# Nanobody substitutions against a SnoaL-like domain-containing protein

The target was a SnoaL-like domain-containing protein from Flavobacteriaceae.

Target sequence: MEDFKKIWNDWCESWTITNNTEREQELQKFIAEDFKYTDPLQAVNGRAQISDYIGQFQEQFPGTTFVPTKILSHHDRYLIKWDMLNEKNEVVDDGTSFALVEDNRLKDITGFFDVENYPNL

Starting nanobody, numbered sequentially: EVQLVESGGGLVQAGGSLRLSCAASGSSILFSVMGWYRQAPGKQRVVVASILPSGSAKYSNSVKGRFTISRDNAKNTVYLQMNSLKPEDTAVYYCWLKIVFGGDYWGQGTQVTVSS

Structure prediction before any mutation:
Amino acid sequence: MEDFKKIWNDWCESWTITNNTEREQELQKFIAEDFKYTDPLQAVNGRAQISDYIGQFQEQFPGTTFVPTKILSHHDRYLIKWDMLNEKNEVVDDGTSFALVEDNRLKDITGFFDVENYPNL
Amino acid sequence: EVQLVESGGGLVQAGGSLRLSCAASGSSILFSVMGWYRQAPGKQRVVVASILPSGSAKYSNSVKGRFTISRDNAKNTVYLQMNSLKPEDTAVYYCWLKIVFGGDYWGQGTQVTVSS
């Protein structure tokens, strides 16, 4: 659990690194080479693609951070509840991620947040 | 500033087709749910179709099978292809953009009139 908390904190901090090359260099320290990332908006593979996706996110939502509020785990599977904070450190949304760890690296992250809570069918 | 510019409305005979376009500026639609609503005279504005950033689309029962929503992220544009149009499809059609984790925005509306 303590090792995962460090990995997850490093993951959250990577979403604040604005230089793409620096971000990719930090990510490679704790994500797998064949890392998979999926959320309701995108599915990407590998360190370069996730670094680019984070950069596009930062352009849309400058100053945004993610803070874990609860972590549950069993059998090297992790469920992380998080808050999304704006540049004023106000909570503006929340979500949940499922993470797999292999060889002390993040192997797969699937994020869940409500994109279907809009008036729809 | 987010702006939505709609086009493609007009007068068409029943059974005909129209394609609506909505060009967005001031925000990338990559992080937005896009949709079309319509408001018939004397009625409330209701959702017609929506499309997630992933490309997954949903439709109201009244248009399912006749209308197709699509998005072109590179052109920052969403479309509504309307086929087999009926007089009851007559309405002002509004483009809607919802920034995930953010606010929503509306176009000015475009009139679609389907004559019998």

All structures and binding effects reported here were computed, not measured.

## Step 1: F31N, S50V, F101P

The predicted verdict on F31N, S50V and F101P was reduced binding relative to the starting design, the initial reference. No reliable pose emerged. The binder's Phe31, in CDR1, had packed against target Leu41, Tyr53, Gln56, Phe57, Gln60 and Phe61, and its Phe101, in CDR3, against Phe61, Met84, Asp93 and Phe113. Removing both rings probably left these largely hydrophobic surfaces uncovered.

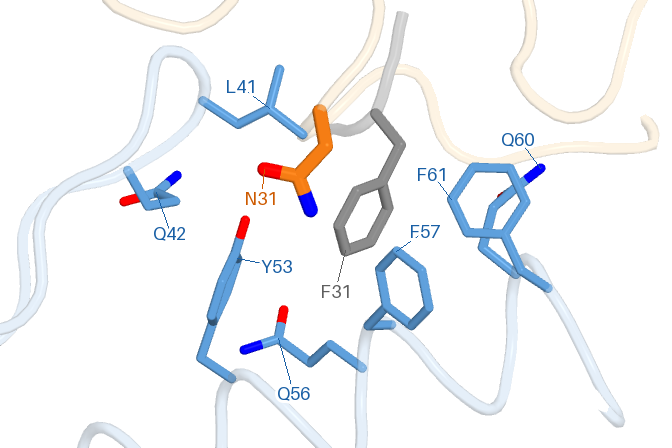
F31N overlaid on the reference pose near target Leu41, Phe57 and Phe61, with the old side chain gray, the new orange and target residues blue. These views use one predicted model apiece and draw its polar contacts as dashes; a bond that most other predictions lack is treated as absent in the text.

## Step 2: F31Q, S50N, S54T

The binder bearing F31Q, S50N and S54T underperformed the reference in prediction and could not be placed confidently. Its CDR2 serines had made little target contact, so replacing the Phe31 ring with a polar amide was the likeliest cause.

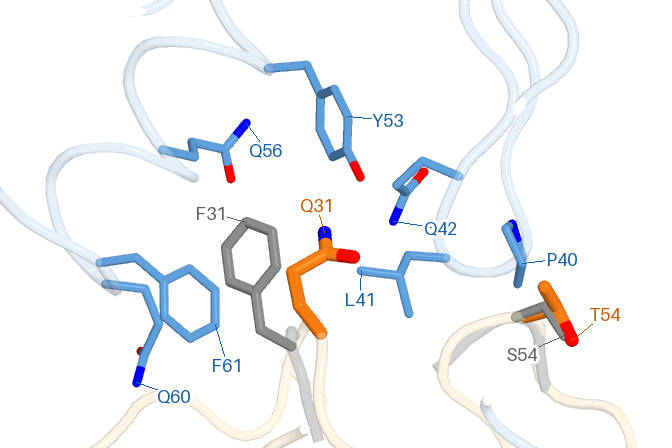
F31Q and S54T overlaid on the reference pose near target Pro40, Leu41 and Phe61.

## Step 3: L30M, S50D

With L30M and S50D in place, predicted binding was stronger, and this variant became the reference. In CDR1, flexible Met30 kept leucine's contacts with target Gln42 and Gln56 and also reached target Tyr53. Asp50 packed against target Tyr118 and Leu121, where serine had made no steady contact. Either could have outweighed the packing lost by binder Val33, Leu52 and Trp96.

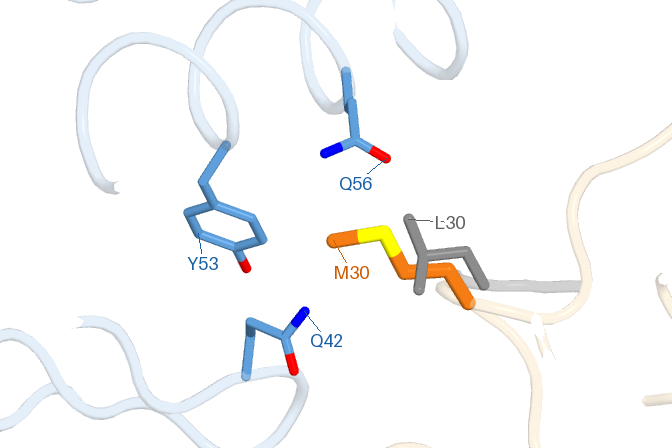
L30M beside target Gln42, Tyr53 and Gln56.

## Step 4: S27Y, F31Y, F101M

S27Y, F31Y and F101M rendered the binder far less potent in predicted binding, with no dependable pose. They replaced a serine hydrogen-bonded to target Gln60, added a hydroxyl to the closely packed ring at 31 and removed the ring at 101. Their effects could not be separated.

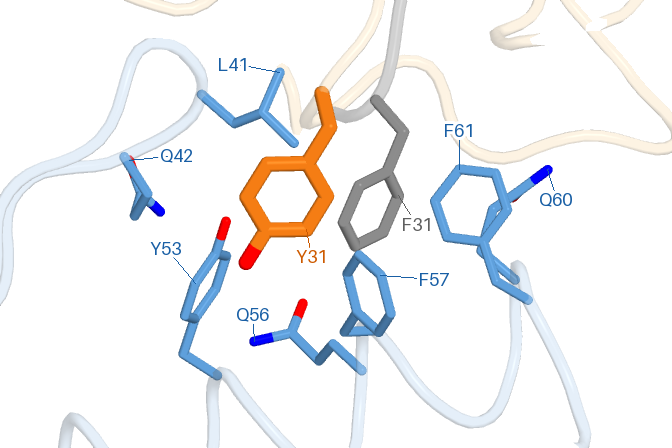
F31Y overlaid on the reference pose near target Leu41, Phe57 and Phe61.

## Step 5: S27N, M30S, P53Y

The computed verdict on S27N, M30S and P53Y was sharply reduced binding. Binder Ser27 had bonded to target Gln60, Met30 had packed against three target residues, and Pro53 in CDR2 had rested on Leu41. Serine was probably too short to replace methionine, but the pose was too uncertain to confirm this.

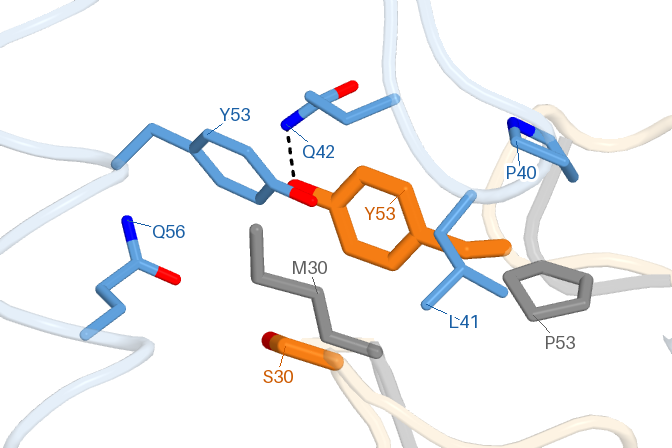
P53Y and M30S near target Leu41, Gln42, Tyr53 and Gln56.

## Step 6: S27D, V33I, Y59L

The binder bearing S27D, V33I and Y59L was predicted to underperform the reference. Asp27 touched target Gln60 without serine's hydrogen bond, and Leu59 lost tyrosine's marginal contact with target Leu121. These losses may have outweighed new packing of Ile33 against target Tyr118 and a backbone hydrogen bond between binder Ser54 and target Leu41.

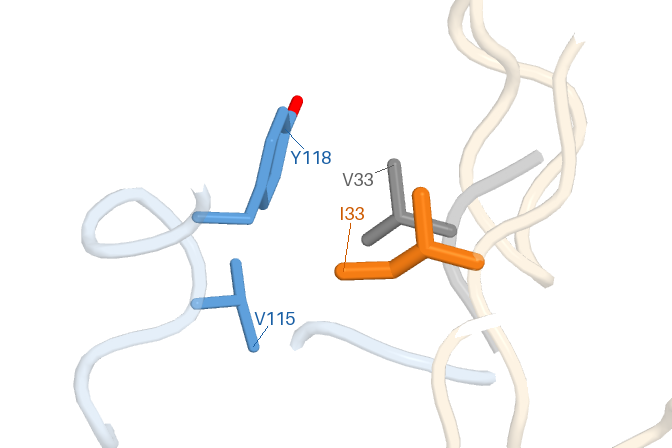
V33I beside target Val115 and Tyr118.

## Step 7: S28R, A57T, F101W

With S28R, A57T and F101W in place, modelled binding was stronger, giving a new reference. Trp101 retained phenylalanine's four partners, added target Leu41 and Phe57, and hydrogen-bonded to Asp93. An indole offers both a larger nonpolar face and an NH donor, which suits a hydrophobic site containing a carboxylate. Binder Arg28 only grazed the target and Thr57 made no steady contact, so tryptophan was the probable contributor.

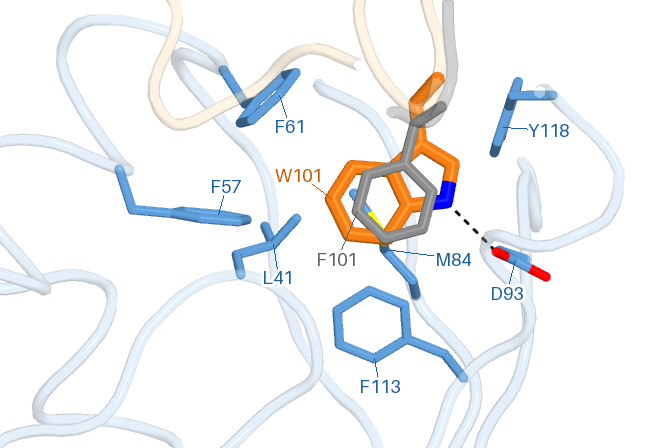
F101W among target Leu41, Phe57, Phe61, Met84, Asp93 and Phe113.

## Step 8: M30L, T57A, W101F

The reversions M30L, T57A and W101F rendered the binder less potent in predicted binding. Leu30 packed against target Tyr53 as methionine did in the reference, and position 57 remained out of steady contact. The clearest loss was at 101, where phenylalanine gave up target Leu41, Phe57 and the Asp93 hydrogen bond.

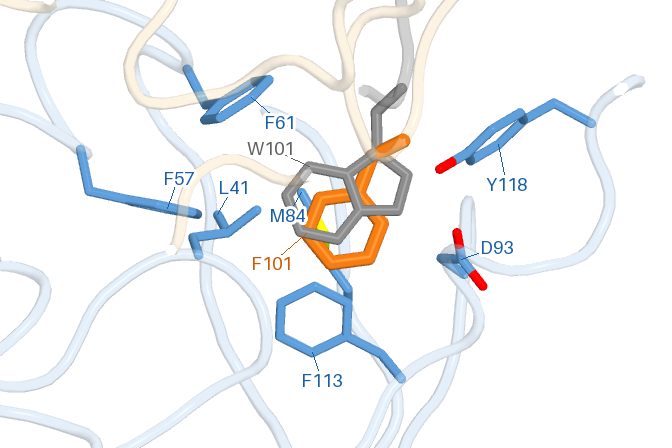
W101F among target Leu41, Phe57, Phe61 and Asp93.

## Step 9: D50S, W101F

The predicted verdict on D50S and W101F was reduced binding. Ser50 packed against and hydrogen-bonded to target Tyr118, whereas aspartate had only brushed Asn120 and Leu121 in the reference. Phe101 again lacked tryptophan's extra contacts, and binder Lys98 left Tyr118. The new bond apparently did not compensate.

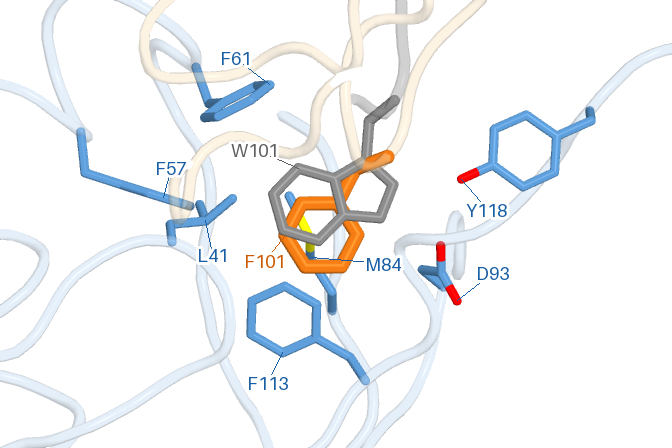
W101F beside target Phe57, Met84, Asp93 and Phe113.

## Step 10: F31S, W96P

The binder bearing F31S and W96P fell far below the reference in predicted binding and had no credible pose. Serine could hardly cover the six target residues around Phe31. Proline removed binder Trp96's packing against target Tyr118 and may also have distorted the backbone at the base of CDR3.

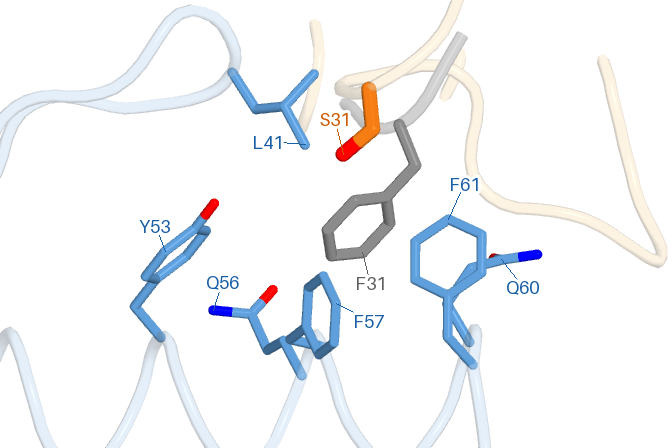
F31S overlaid on the reference pose near target Leu41, Phe57 and Phe61.

## Step 11: D50S, D104E

With D50S and D104E in place, computed binding was stronger, and both were carried into the new reference. Ser50 packed against target Pro119, while CDR3 position 104 made no steady contact before or after. The salt bridge from binder Lys58 to target Glu116 was lost, as was Val100's packing against target Val115, so the contacts did not readily explain the gain. The result did point to W101F as the liability in step 9.

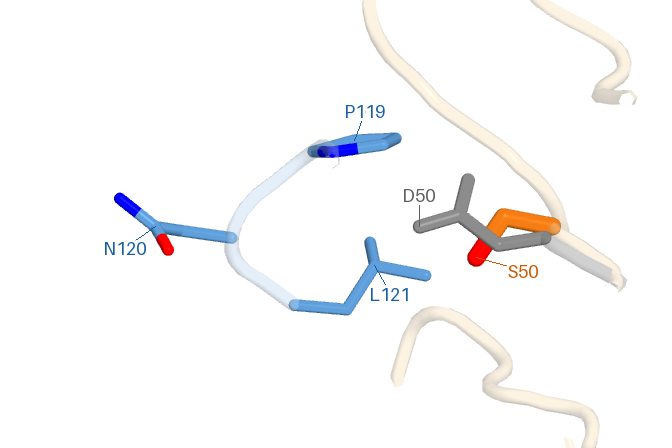
D50S beside target Pro119, Asn120 and Leu121.

## Step 12: S32A, M34A, P53Y

S32A, M34A and P53Y rendered the binder more potent in predicted binding, and the variant became the reference. Binder Tyr53 kept proline's contact with target Leu41, reached Val115 and hydrogen-bonded to the Glu116 backbone. Binder Arg28, Val33 and Leu52 gained contacts with target Gln60, Glu116 and Asn117, respectively, although some packing was lost elsewhere.

Neither alanine steadily touched the target, but indirect effects remained possible. The contrast with step 5 suggested that the accompanying substitutions or the different background had caused that earlier loss.

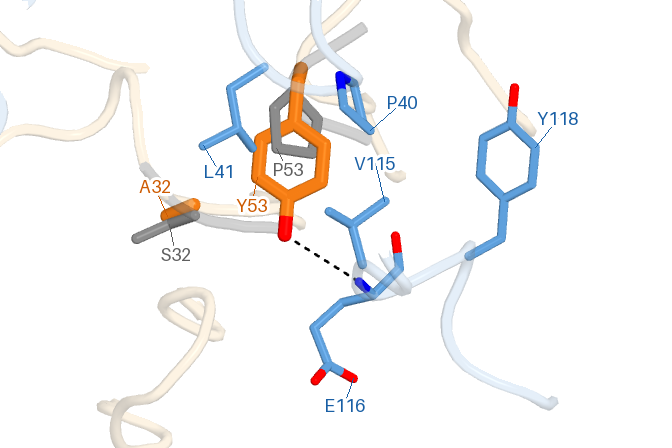
P53Y and S32A near target Leu41, Val115 and Glu116.

## Step 13: F31L, V33I, T57L

The modelled verdict on F31L, V33I and T57L was greatly reduced binding, without a reliable pose. In the reference, binder Val33 packed against target Glu116 and Thr57 formed a backbone hydrogen bond with target Tyr118. Leucine kept position 31 nonpolar but lacked the flat ring, hinting that hydrophobicity alone was insufficient, although the other substitutions could have contributed.

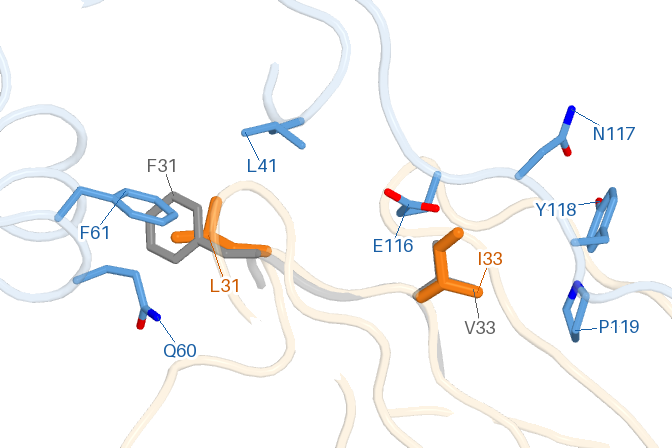
F31L and V33I overlaid on the reference pose near target Leu41, Phe61, Glu116 and Tyr118.

## Step 14: S27D, L52N, K98E

The binder bearing S27D, L52N and K98E was predicted to underperform the reference by a wide margin, and its placement was uncertain. Its Lys98 had formed a salt bridge with target Glu116, so glutamate probably turned attraction into repulsion. Leu52's packing against target Asn117 and Tyr118, and Ser27's bond to Gln60, were also at stake.

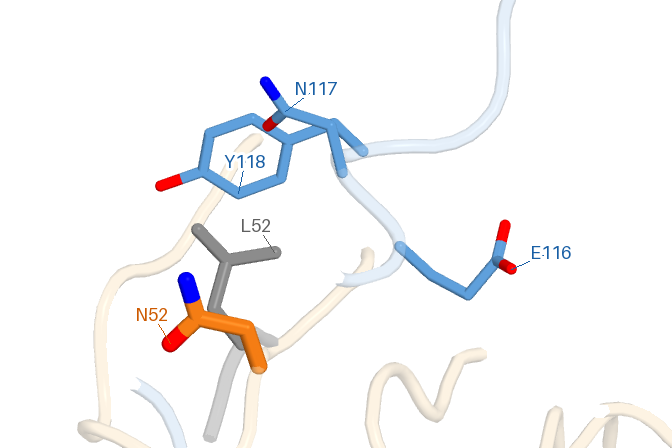
L52N overlaid on the reference pose near target Glu116, Asn117 and Tyr118.

## Step 15: L52A, Y53P, W101F

With L52A, Y53P and W101F in place, predicted binding was much weaker. All three side chains shrank. Ala52 lost target Asn117 and Tyr118, Pro53 retained only Leu41, and Phe101 lost Leu41, Phe57 and the Asp93 bond. Binder Val33 and Thr57 also lost contacts, suggesting a looser hold on the target's C-terminal loop.

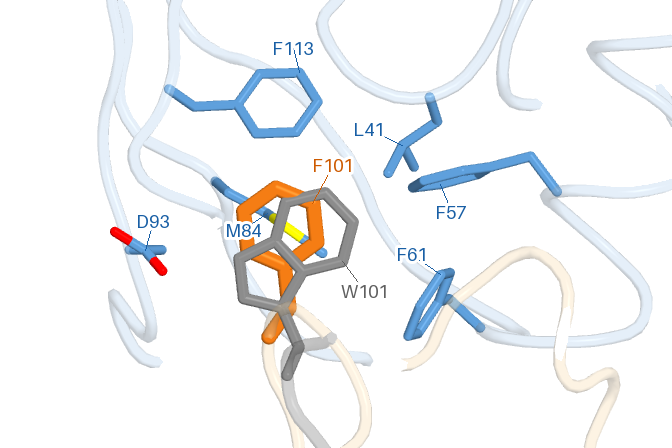
W101F among target Leu41, Phe57, Phe61 and Asp93.

## Step 16: V100H, W101I

V100H and W101I rendered the binder less potent in computed binding. His100 kept valine's contacts with target Leu41 and Val115 and added Phe113. Ile101, however, touched only target Met84 and Asp93, without a hydrogen bond, and was probably too small to fill the indole's site.

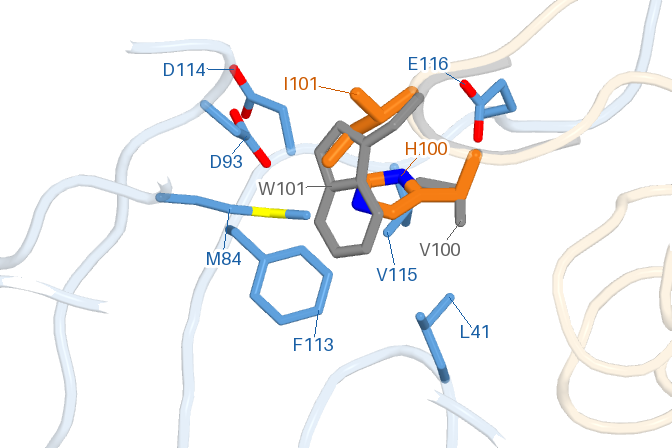
W101I and V100H near target Met84, Asp93, Phe113 and Val115.

## Step 17: S27R, Y53S, W96K

The predicted verdict on S27R, Y53S and W96K was strongly reduced binding. Arg27 touched target Gln60 without a hydrogen bond, and Ser53 lost target Val115 and the Glu116 backbone bond. Lys96 exchanged tryptophan's packing against target Pro119 for packing and a backbone bond at Tyr118. Other contacts with Tyr118 shifted too, apparently without making up the losses.

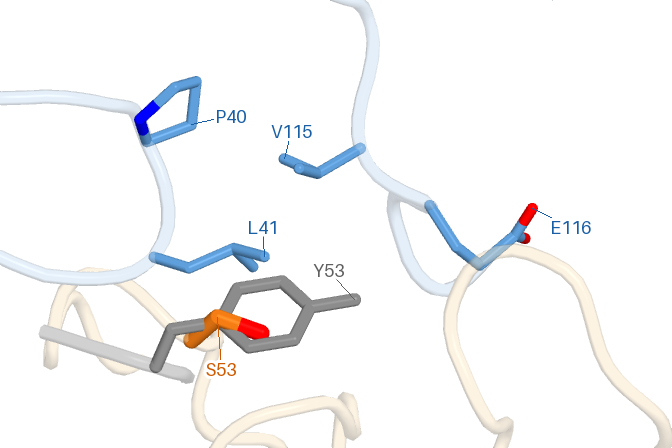
Y53S beside target Leu41, Val115 and Glu116.

## Final design and target preferences

The best design came from step 12 and was predicted to bind far better than the start, with a confidently modelled interface. It carried S28R, L30M, S32A, M34A, P53Y, A57T, F101W and D104E.

Final sequence: EVQLVESGGGLVQAGGSLRLSCAASGSRIMFAVAGWYRQAPGKQRVVVASILYSGSTKYSNSVKGRFTISRDNAKNTVYLQMNSLKPEDTAVYYCWLKIVWGGEYWGQGTQVTVSS

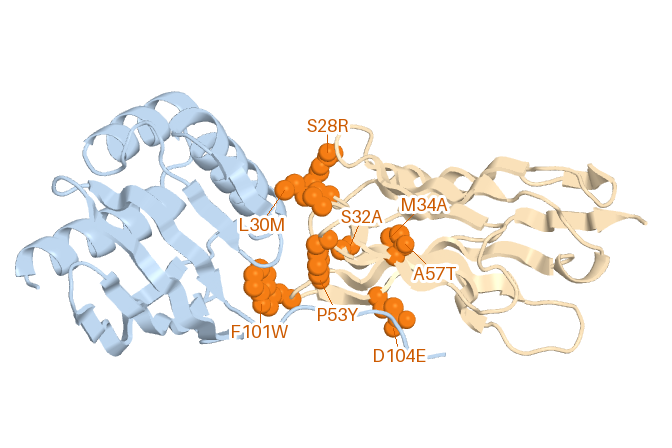
The final complex, with the target pale blue, the binder pale orange and side chains differing from the start as orange spheres.

The predictions favored two aromatic anchors on the binder: Phe31 against target Leu41 and the helix spanning Tyr53 to Gln60, and Trp101 over the neighboring hydrophobic site, bonded to Asp93. Beside Phe31, they favored Ser27 as a small hydrogen-bonding partner for target Gln60, and Met30 for packing.

Along the target's C-terminal loop, the favored binder residues were Tyr53 for reach and hydrogen bonding, nonpolar Leu52, Trp96 and Val100 for packing, and positively charged Lys98 opposite Glu116.

The predictions argued against replacing Phe31, shrinking positions 52, 53 or 101, enlarging Ser27, or placing an acid at 98. Because substitutions were always tested in groups, these preferences remained inferences, best supported at positions 31 and 101.